# Reading a minibinder interface, side chain by side chain

Let us begin with a tyrosine on a loop of the target, in a site it shares with glycines, a proline and several basic side chains. The target was a periplasmic binding protein domain-containing protein from Pseudoalteromonas, and the binder was a helical minibinder of 87 residues.

Here is the target: MIKKLFVAMAFSVCSVKVSAADSINVLFVNPSLPGEPFWHRVQGATEAAAEQLGIRLNVIYGEGNRIIQLSELTKYLNYRATPDYVILINYPGGAEESLRLLEKYEINHITLEQTISGPEKLAIGNPKEIYKYWLGELHHDNDKAGYVLAKQLYLQAKSKGHKEIYPVAINGHYGTESDIRSGGASRFFAEVGVALQQTVYAGWSKEQAFEKTKKLLSRYPKTNLIWCASDLMAMGALTAAGENNNRAVFGGFDWLNDTFELIRDDDLHASVGGHFMMGAWALVSIYDHHNGHSYWQNNSELAFDLMVLTKENLDSYHWIKSAKNWHSIDYKAMSLIDKPDARYQFSPKLLRKTRQN

And the starting design: DYIKRLYLIDQLYELASEIVSALDDYDAEKAEKKYEEFRKRFKKYRKELKDDDSDSDDDEYFKRYYKEFRELAKKIEKAFSKLYKRR

Computed backbone of the complex, before any changes:
Amino acid sequence: MIKKLFVAMAFSVCSVKVSAADSINVLFVNPSLPGEPFWHRVQGATEAAAEQLGIRLNVIYGEGNRIIQLSELTKYLNYRATPDYVILINYPGGAEESLRLLEKYEINHITLEQTISGPEKLAIGNPKEIYKYWLGELHHDNDKAGYVLAKQLYLQAKSKGHKEIYPVAINGHYGTESDIRSGGASRFFAEVGVALQQTVYAGWSKEQAFEKTKKLLSRYPKTNLIWCASDLMAMGALTAAGENNNRAVFGGFDWLNDTFELIRDDDLHASVGGHFMMGAWALVSIYDHHNGHSYWQNNSELAFDLMVLTKENLDSYHWIKSAKNWHSIDYKAMSLIDKPDARYQFSPKLLRKTRQN
Amino acid sequence: DYIKRLYLIDQLYELASEIVSALDDYDAEKAEKKYEEFRKRFKKYRKELKDDDSDSDDDEYFKRYYKEFRELAKKIEKAFSKLYKRR
Repeated sequence: MIKKLFVAMAFSVCSVKVSAADSINVLFVNPSLPGEPFWHRVQGATEAAAEQLGIRLNVIYGEGNRIIQLSELTKYLNYRATPDYVILINYPGGAEESLRLLEKYEINHITLEQTISGPEKLAIGNPKEIYKYWLGELHHDNDKAGYVLAKQLYLQAKSKGHKEIYPVAINGHYGTESDIRSGGASRFFAEVGVALQQTVYAGWSKEQAFEKTKKLLSRYPKTNLIWCASDLMAMGALTAAGENNNRAVFGGFDWLNDTFELIRDDDLHASVGGHFMMGAWALVSIYDHHNGHSYWQNNSELAFDLMVLTKENLDSYHWIKSAKNWHSIDYKAMSLIDKPDARYQFSPKLLRKTRQN
Repeated sequence: DYIKRLYLIDQLYELASEIVSALDDYDAEKAEKKYEEFRKRFKKYRKELKDDDSDSDDDEYFKRYYKEFRELAKKIEKAFSKLYKRR
């Protein structure tokens, strides 16, 4: 008993020794509201990494609105101390102004995800092309992620005795990364000769997913596979199916807190995730950059891997459900500052490897 | 100004999402009502580009969004065609 308390206290003392005069100052631009389930987890993981790395982290909120995000960033830069780095997501329709503002202040920044396409992408270019302080992008392969979720759900539907598979897909907003994810799902179903009955848009909303699923199940009563672009929408779909006594297989994305028990209880059957750690991983790369590591000088992208969470691997990863356990991850062990020839391999497997007991 | 045009861009994206959501439900009346609203906002956006006498870099920026929304309108009209064929 006493030995466990001594070890915990020792780690806490080591976390507190960074002084304000010597610390890296980072602004994290959370694109959502403080209580949004996924971005709350991204922020919490980023805060845990910041504490361990001795980074002073400040947060502002975009509130799901590209105008508010730009306004809050502008206000911060005008009236607060200039950060050494900014971590943000580009909103479609607002990216050029955000990047131009950060370039004006000469602030190194990293963007999470690859959210900009079409004419806007041509306008902003790639990192370090037009905007020299835009160091790079941390991202994952949304098309592959959508594909592997569809494959996992298909295999689980088969193992549950469904001889024929009748899938539907539930996306977020039109024209977002959910379209790339559902494209991967559509490609998988085409490869196995299964007709995807319909793809609908539920606006990333649990309530809208509930209503859309009720309509889908009425229209396609044989539906037995419901692919969702997020866990929150999958929870809405699950609730709707329960009301109609549907025995469909369900899957989503994000590894939300409730996801872990829903998979344990066989209510949700798969979730692709781990990207809630992307802010923490960005901070590891910022820590290295600030201390002279050349990764961002030599590269404009940092791809990280996702993982499919199922009942089969749940016990190996259940511990990351709780935010208190994010402080038990050794983020310094992910640093490449003393390993100049190594490559970042950010993934959920790395979280297990670097977990401190 | 610049912020006003960003607000119009935001409105057009939101209307597009509402149109697609209505089309998903086979609600042609709601989808057509929202598309009429989208076209009204898009015409306002185009008019503001023409009424700006400045040959500034901002003209090129907003012309790119004009092209994007024109392509989005084509996708919406294609979705309407699919809806009416299924009826």

Every structure and outcome here was computed, and none was checked by experiment.

That loop residue was target Tyr174, touched by binder Val20 and Leu72. The binder's first helix ran from target Arg66 and Ile67 to Lys212 and Lys215, while its third helix covered target Gly93, Pro119 and Glu120. Each mutant was built on the best design so far, the current lead.

## Mutant 1

Basically, p.Tyr26Lys with p.Tyr65Gln pushed predicted binding sharply downward, and both were discarded. Binder Tyr26, in a loop, had rested on target Arg219. Tyr65, on the third helix, had covered target Gly93 and hydrogen-bonded to Glu120. The mutant could not be placed reliably, so we have no new contacts to read. Lysine beside arginine may have been repelled, but neither mutation was isolated.

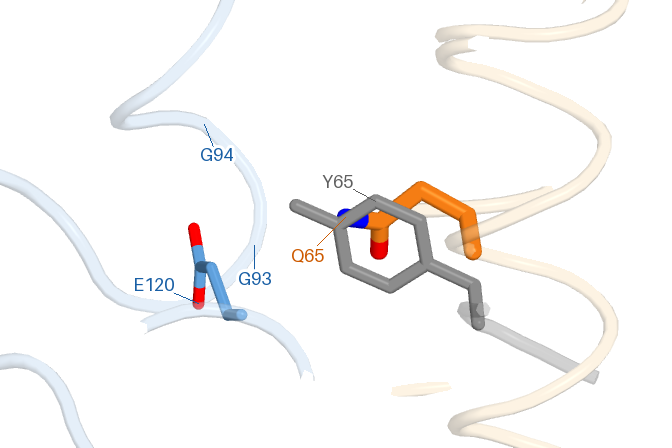
Binder p.Tyr65Gln, old side chain gray and new orange, is shown with target Gly93, Gly94 and Glu120 in blue. The close-ups each come from a single predicted structure, whose polar contacts are dashed; the text goes by what most predictions agree on, which may be fewer bonds.

## Mutant 2

Relative to the current lead, p.Asp24Ile with p.Glu68Met made a far poorer predicted binder, and neither was kept. Binder Asp24, late in the first helix, had touched target Val200 and hydrogen-bonded to Gln198 and the Tyr201 backbone. Binder Glu68 had leaned on target Pro119. Again, no trustworthy complex emerged. An isoleucine side chain cannot accept a hydrogen bond, which is a plausible cause, though the methionine may have contributed.

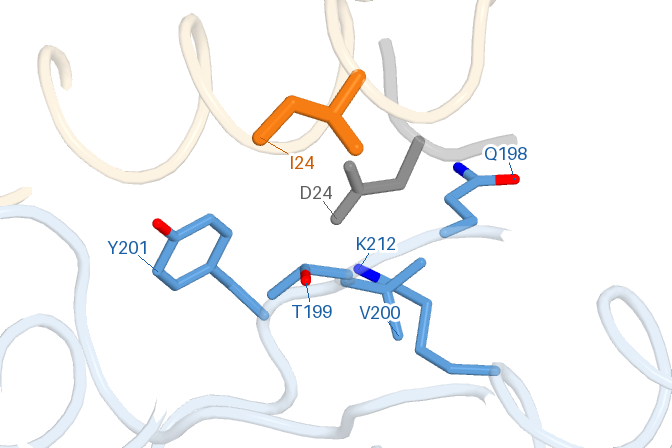
Binder p.Asp24Ile is shown with target Gln198 through Tyr201, and Lys212.

## Mutant 3

The predicted outcome of p.Tyr65Asn with p.Lys75Ala was essentially no change in target engagement, so the starting design stayed. Binder Asn65 lost the contacts with target Glu120 and only grazed Gly93, while position 75 skimmed target Tyr174 either way. Elsewhere, binder Asp10 reached target Ile67, and binder Tyr61 reached target Glu97. The tyrosine's hydrogen bond to Glu120 therefore looked dispensable.

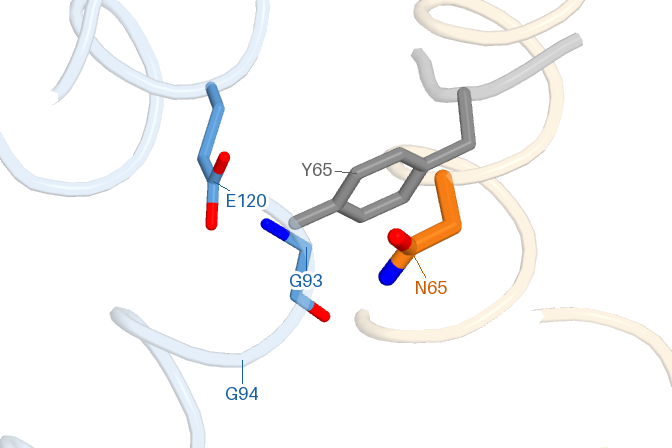
Binder p.Tyr65Asn is shown with target Gly93, Gly94 and Glu120.

## Mutant 4

As modeled, the p.Glu68Val and p.Ala79Glu mutant may well have bound more tightly than the current lead, and it took over that role. On the third helix, Val68 lay against target Pro119 as the glutamate had, and position 79 made no lasting contact before or after. Binder Asp10 gained target Ile67, and the Asp24 backbone hydrogen-bonded to target Arg219. Valine plausibly suited the nonpolar proline ring and removed a negative charge near target Glu120, but the gain belonged to the pair.

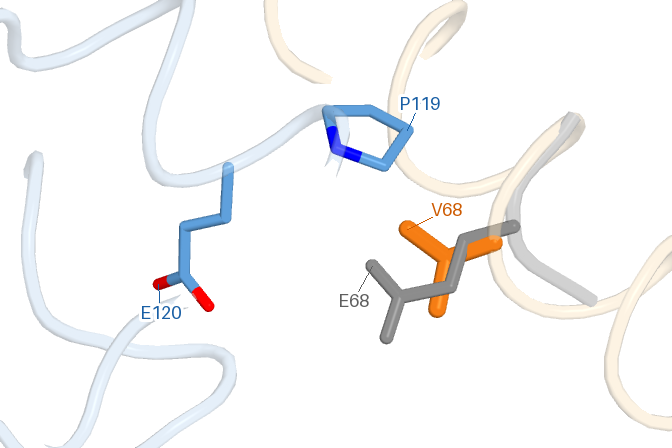
Binder p.Glu68Val is shown with target Pro119 and Glu120.

## Mutant 5

What was modeled here was p.Leu6Ile with p.Leu72Tyr, and it appeared to leave binding about the same, so neither was retained. On the first helix, Ile6 kept the leucine's hydrophobic contact with target Ile67. On the third, Leu72 had sat against target Tyr174, whereas Tyr72 merely brushed it and Gly175. That looser fit carried no evident cost.

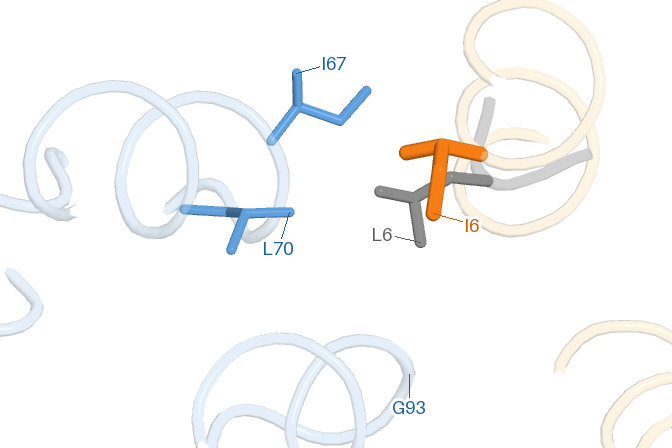
Binder p.Leu6Ile is shown with target Ile67, Leu70 and Gly93.

## Mutant 6

In essence, p.Tyr2Trp with p.Arg86Ala moved predicted binding nowhere, and the current lead stood. Binder Tyr2 had hydrogen-bonded to target Glu97, while Trp2 settled on target Leu70. Binder position 86 had no stable contact in either form. The Asp10 contact with target Ile67 disappeared, as did a salt bridge from binder Asp58 to target Arg100. New hydrophobic packing may have offset those losses.

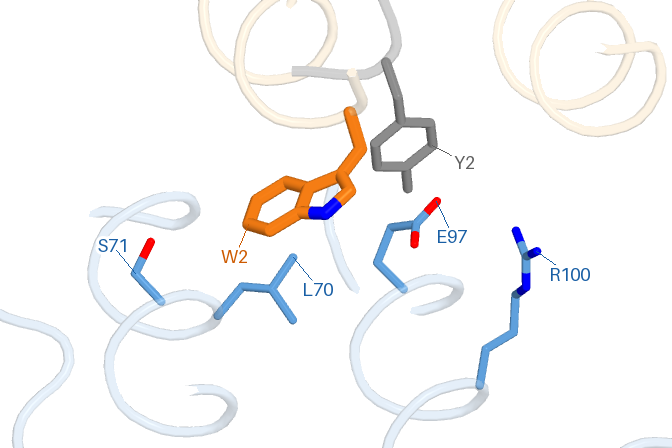
Binder p.Tyr2Trp is shown with target Leu70, Ser71, Glu97 and Arg100.

## Mutant 7

Compared with the current lead, p.Tyr26Trp with p.Tyr61Met gave a roughly equivalent predicted binder, which was set aside. Binder Trp26 still met target Arg219, a partner that suits aromatic rings, but lost a hydrogen bond to target Tyr220. On the third helix, Met61 stayed against target Glu96 without the tyrosine's bond to the Gly93 backbone. With packing preserved, neither hydrogen bond seemed essential.

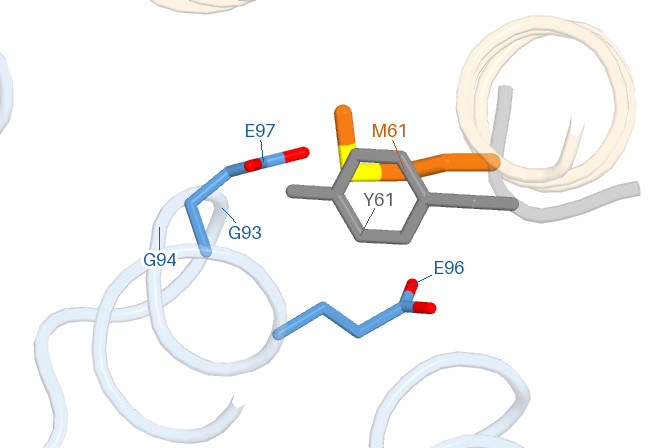
Binder p.Tyr61Met is shown with target Gly93, Gly94, Glu96 and Glu97.

## Mutant 8

The computed result of p.Asp25Thr with p.Leu72Tyr was a loss of engagement, and both were dropped. Binder Asp25, ending the first helix, had formed salt bridges with target Lys212 and Lys215. Thr25 touched both but offered no charge, and the binder's Asp24 backbone let go of target Arg219. Binder Tyr72 remained on target Tyr174. Since that tyrosine was tolerated in mutant 5, threonine was the likelier culprit.

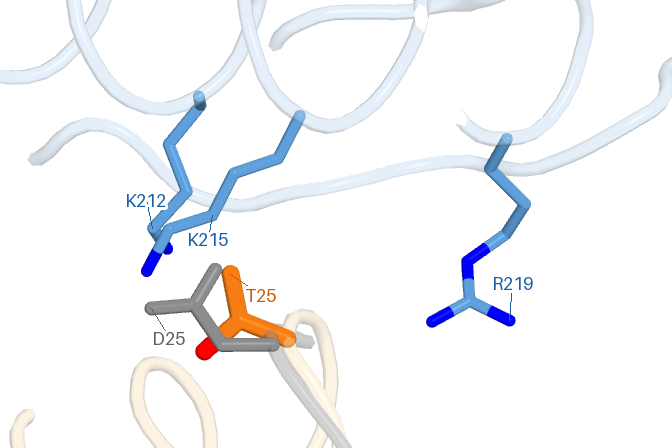
Binder p.Asp25Thr is shown with target Lys212, Lys215 and Arg219.

## Mutant 9

By prediction, the p.Arg64Val and p.Tyr65Met mutant may well have bound far more tightly, and it became the current lead. On the third helix, Val64 kept the arginine's contact with target Ala123. Met65 stayed on target Gly93, giving up hydrogen bonds to that glycine's backbone and to Glu120. Binder Asp57 also reached target Arg100.

How could shedding hydrogen bonds help? Glycine leaves its backbone exposed, and a flexible, nonpolar methionine may have fitted that surface better than a rigid ring. Compact valine may likewise have suited alanine. We cannot divide the credit between them.

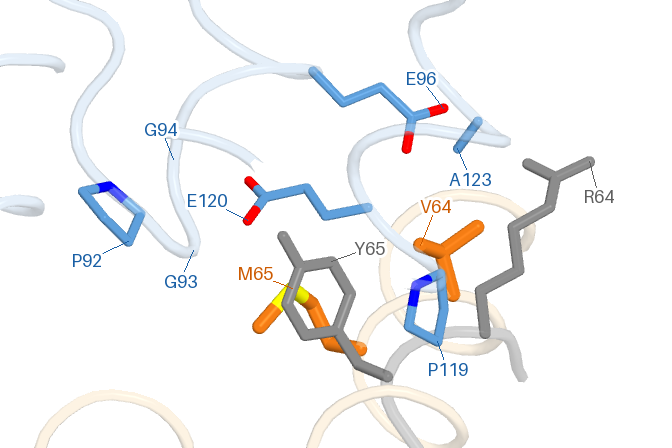
Binder p.Tyr65Met and p.Arg64Val are shown with target residues including Gly93, Pro119, Glu120 and Ala123.

## Mutant 10

The mutations modeled in this case were p.Val20Ala and p.Lys67Leu, which appeared to impair binding and were not kept. Binder Val20 had spanned target Tyr174 and Tyr201, but Ala20 reached only Tyr174. Binder Leu67 preserved the lysine's contact with target Pro119, while binder Tyr13 left target Gly93. Less hydrophobic bulk against the two rings was a reasonable suspect.

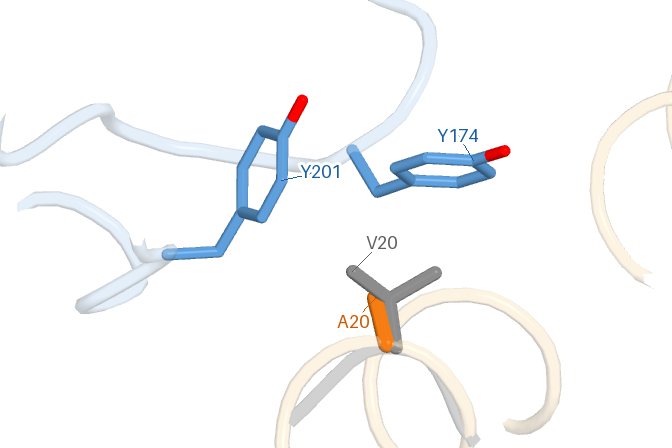
Binder p.Val20Ala is shown with target Tyr174 and Tyr201.

## Mutant 11

Put simply, p.Tyr2Trp with p.Tyr26Gln pushed predicted binding downward, leaving the current lead in place. Binder Trp2 traded the hydrogen bond to target Glu97 for packing against Leu70, Ser71 and Glu97. Binder Gln26 still touched target Arg219. Contacts around target Gly93 rearranged, and binder Asp57 left target Arg100. Tryptophan had been tolerated at position 2 on an earlier lead, so the missing ring at 26 may have mattered more.

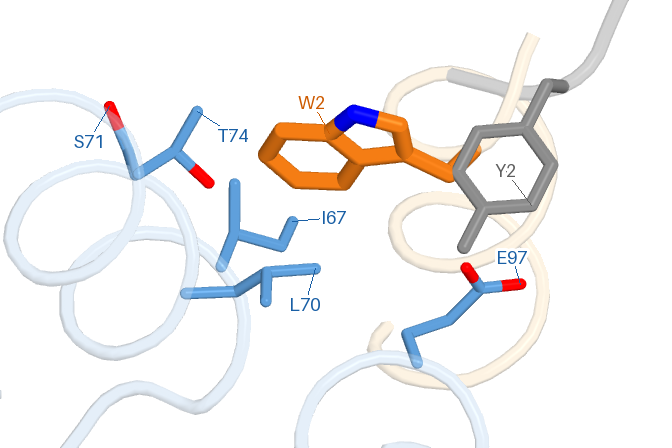
Binder p.Tyr2Trp is shown with target Leu70, Ser71 and Glu97, with the old binder overlaid on the new pose.

## Mutant 12

Against the current lead, p.Asp25Asn with p.Lys67Arg made a comparable predicted binder, and it was not adopted. Binder Asn25 lost both salt bridges but still touched target Lys215, and its backbone hydrogen-bonded to target Arg219. Binder Arg67 stayed on target Pro119. Target Lys212 gained packing from binder Asp24 and lost a bond to the Ser21 backbone. Charge at 25 thus seemed replaceable, so its removal was probably not the whole story in mutant 8.

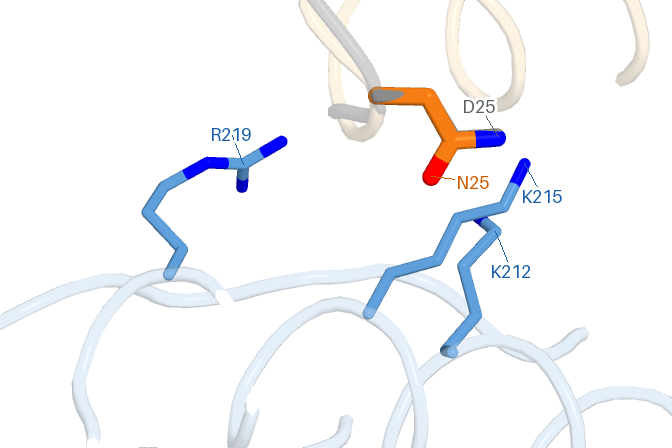
Binder p.Asp25Asn is shown with target Lys212, Lys215 and Arg219.

## Mutant 13

The outcome of p.Met65Asp with p.Glu71Pro was a large loss of predicted engagement, and both were rejected. Binder Met65 had covered target Gly93, and binder Glu71 had touched target Pro119. Neither replacement held a contact. Target Glu97 swapped its bond with binder Tyr2 for a salt bridge with Arg5. Aspartate is costly to bury, and proline can distort a helix, so either could have unsettled the third helix.

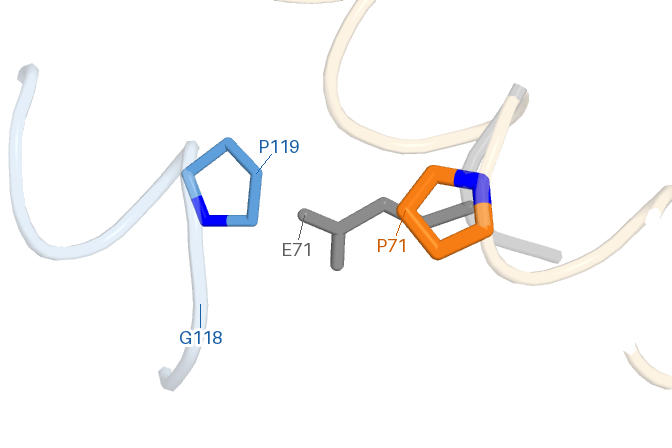
Binder p.Glu71Pro is shown with target Gly118 and Pro119.

## Mutant 14

As computed, the p.Val20Ala and p.Glu71Ala mutant may well have bound less tightly than the current lead, which stayed. This time binder Ala20 reached both target Tyr174 and Tyr201, while Ala71 lost target Pro119. Contacts again shifted around target Gly93. Both mutants carrying Ala20 fared worse, which suggested a preference for valine, although a lost Tyr201 contact could not explain both and the mutation was never tried alone.

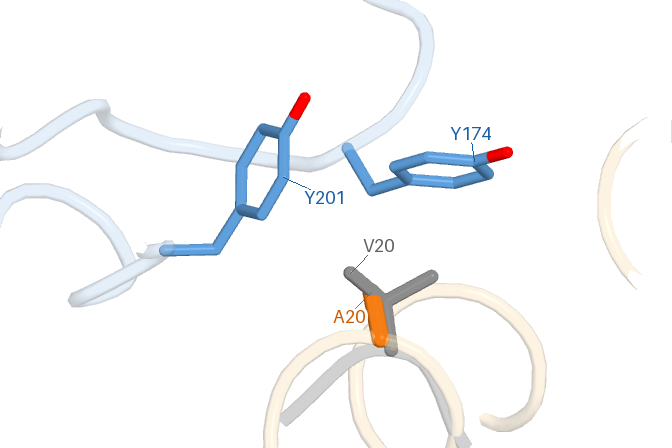
Binder p.Val20Ala is shown beside target Tyr174 and Tyr201.

## What this target wants

The best design overall was mutant 9, carrying p.Arg64Val, p.Tyr65Met, p.Glu68Val and p.Ala79Glu. It was predicted to bind far better than the start, with a confidently modeled interface.

Here is its sequence: DYIKRLYLIDQLYELASEIVSALDDYDAEKAEKKYEEFRKRFKKYRKELKDDDSDSDDDEYFKVMYKVFRELAKKIEKEFSKLYKRR

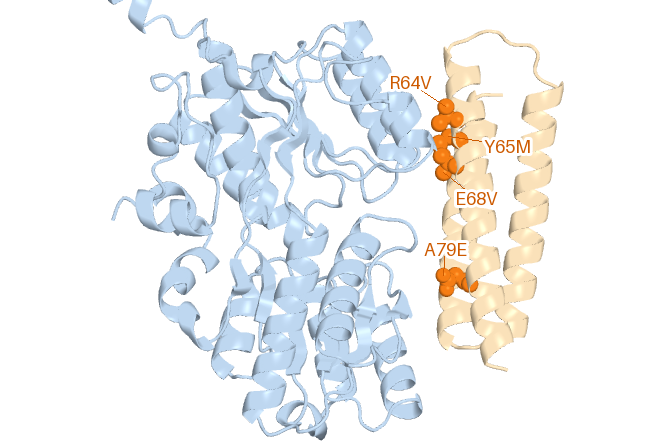
The whole final complex is shown with the target pale blue, the binder pale orange and side chains that differ from the start as orange spheres.

So what should we take home, remembering that the mutations came in pairs? On the third helix, the predictions favored nonpolar side chains: binder Val64 on target Ala123, Met65 on target Gly93, and Val68 on target Pro119.

Along the first helix and its loop, they favored valine at 20 against the target's two tyrosines, a hydrogen-bonding aspartate at 24, aspartate or asparagine at 25 near the target's lysines, and an aromatic ring at 26 against target Arg219. Binder Asp10 and Tyr13 also held target Arg66, but were never varied.

The predictions disfavored mutants with alanine at 20, isoleucine at 24, threonine at 25, lysine or glutamine at 26, aspartate or glutamine at 65, or proline or alanine at 71.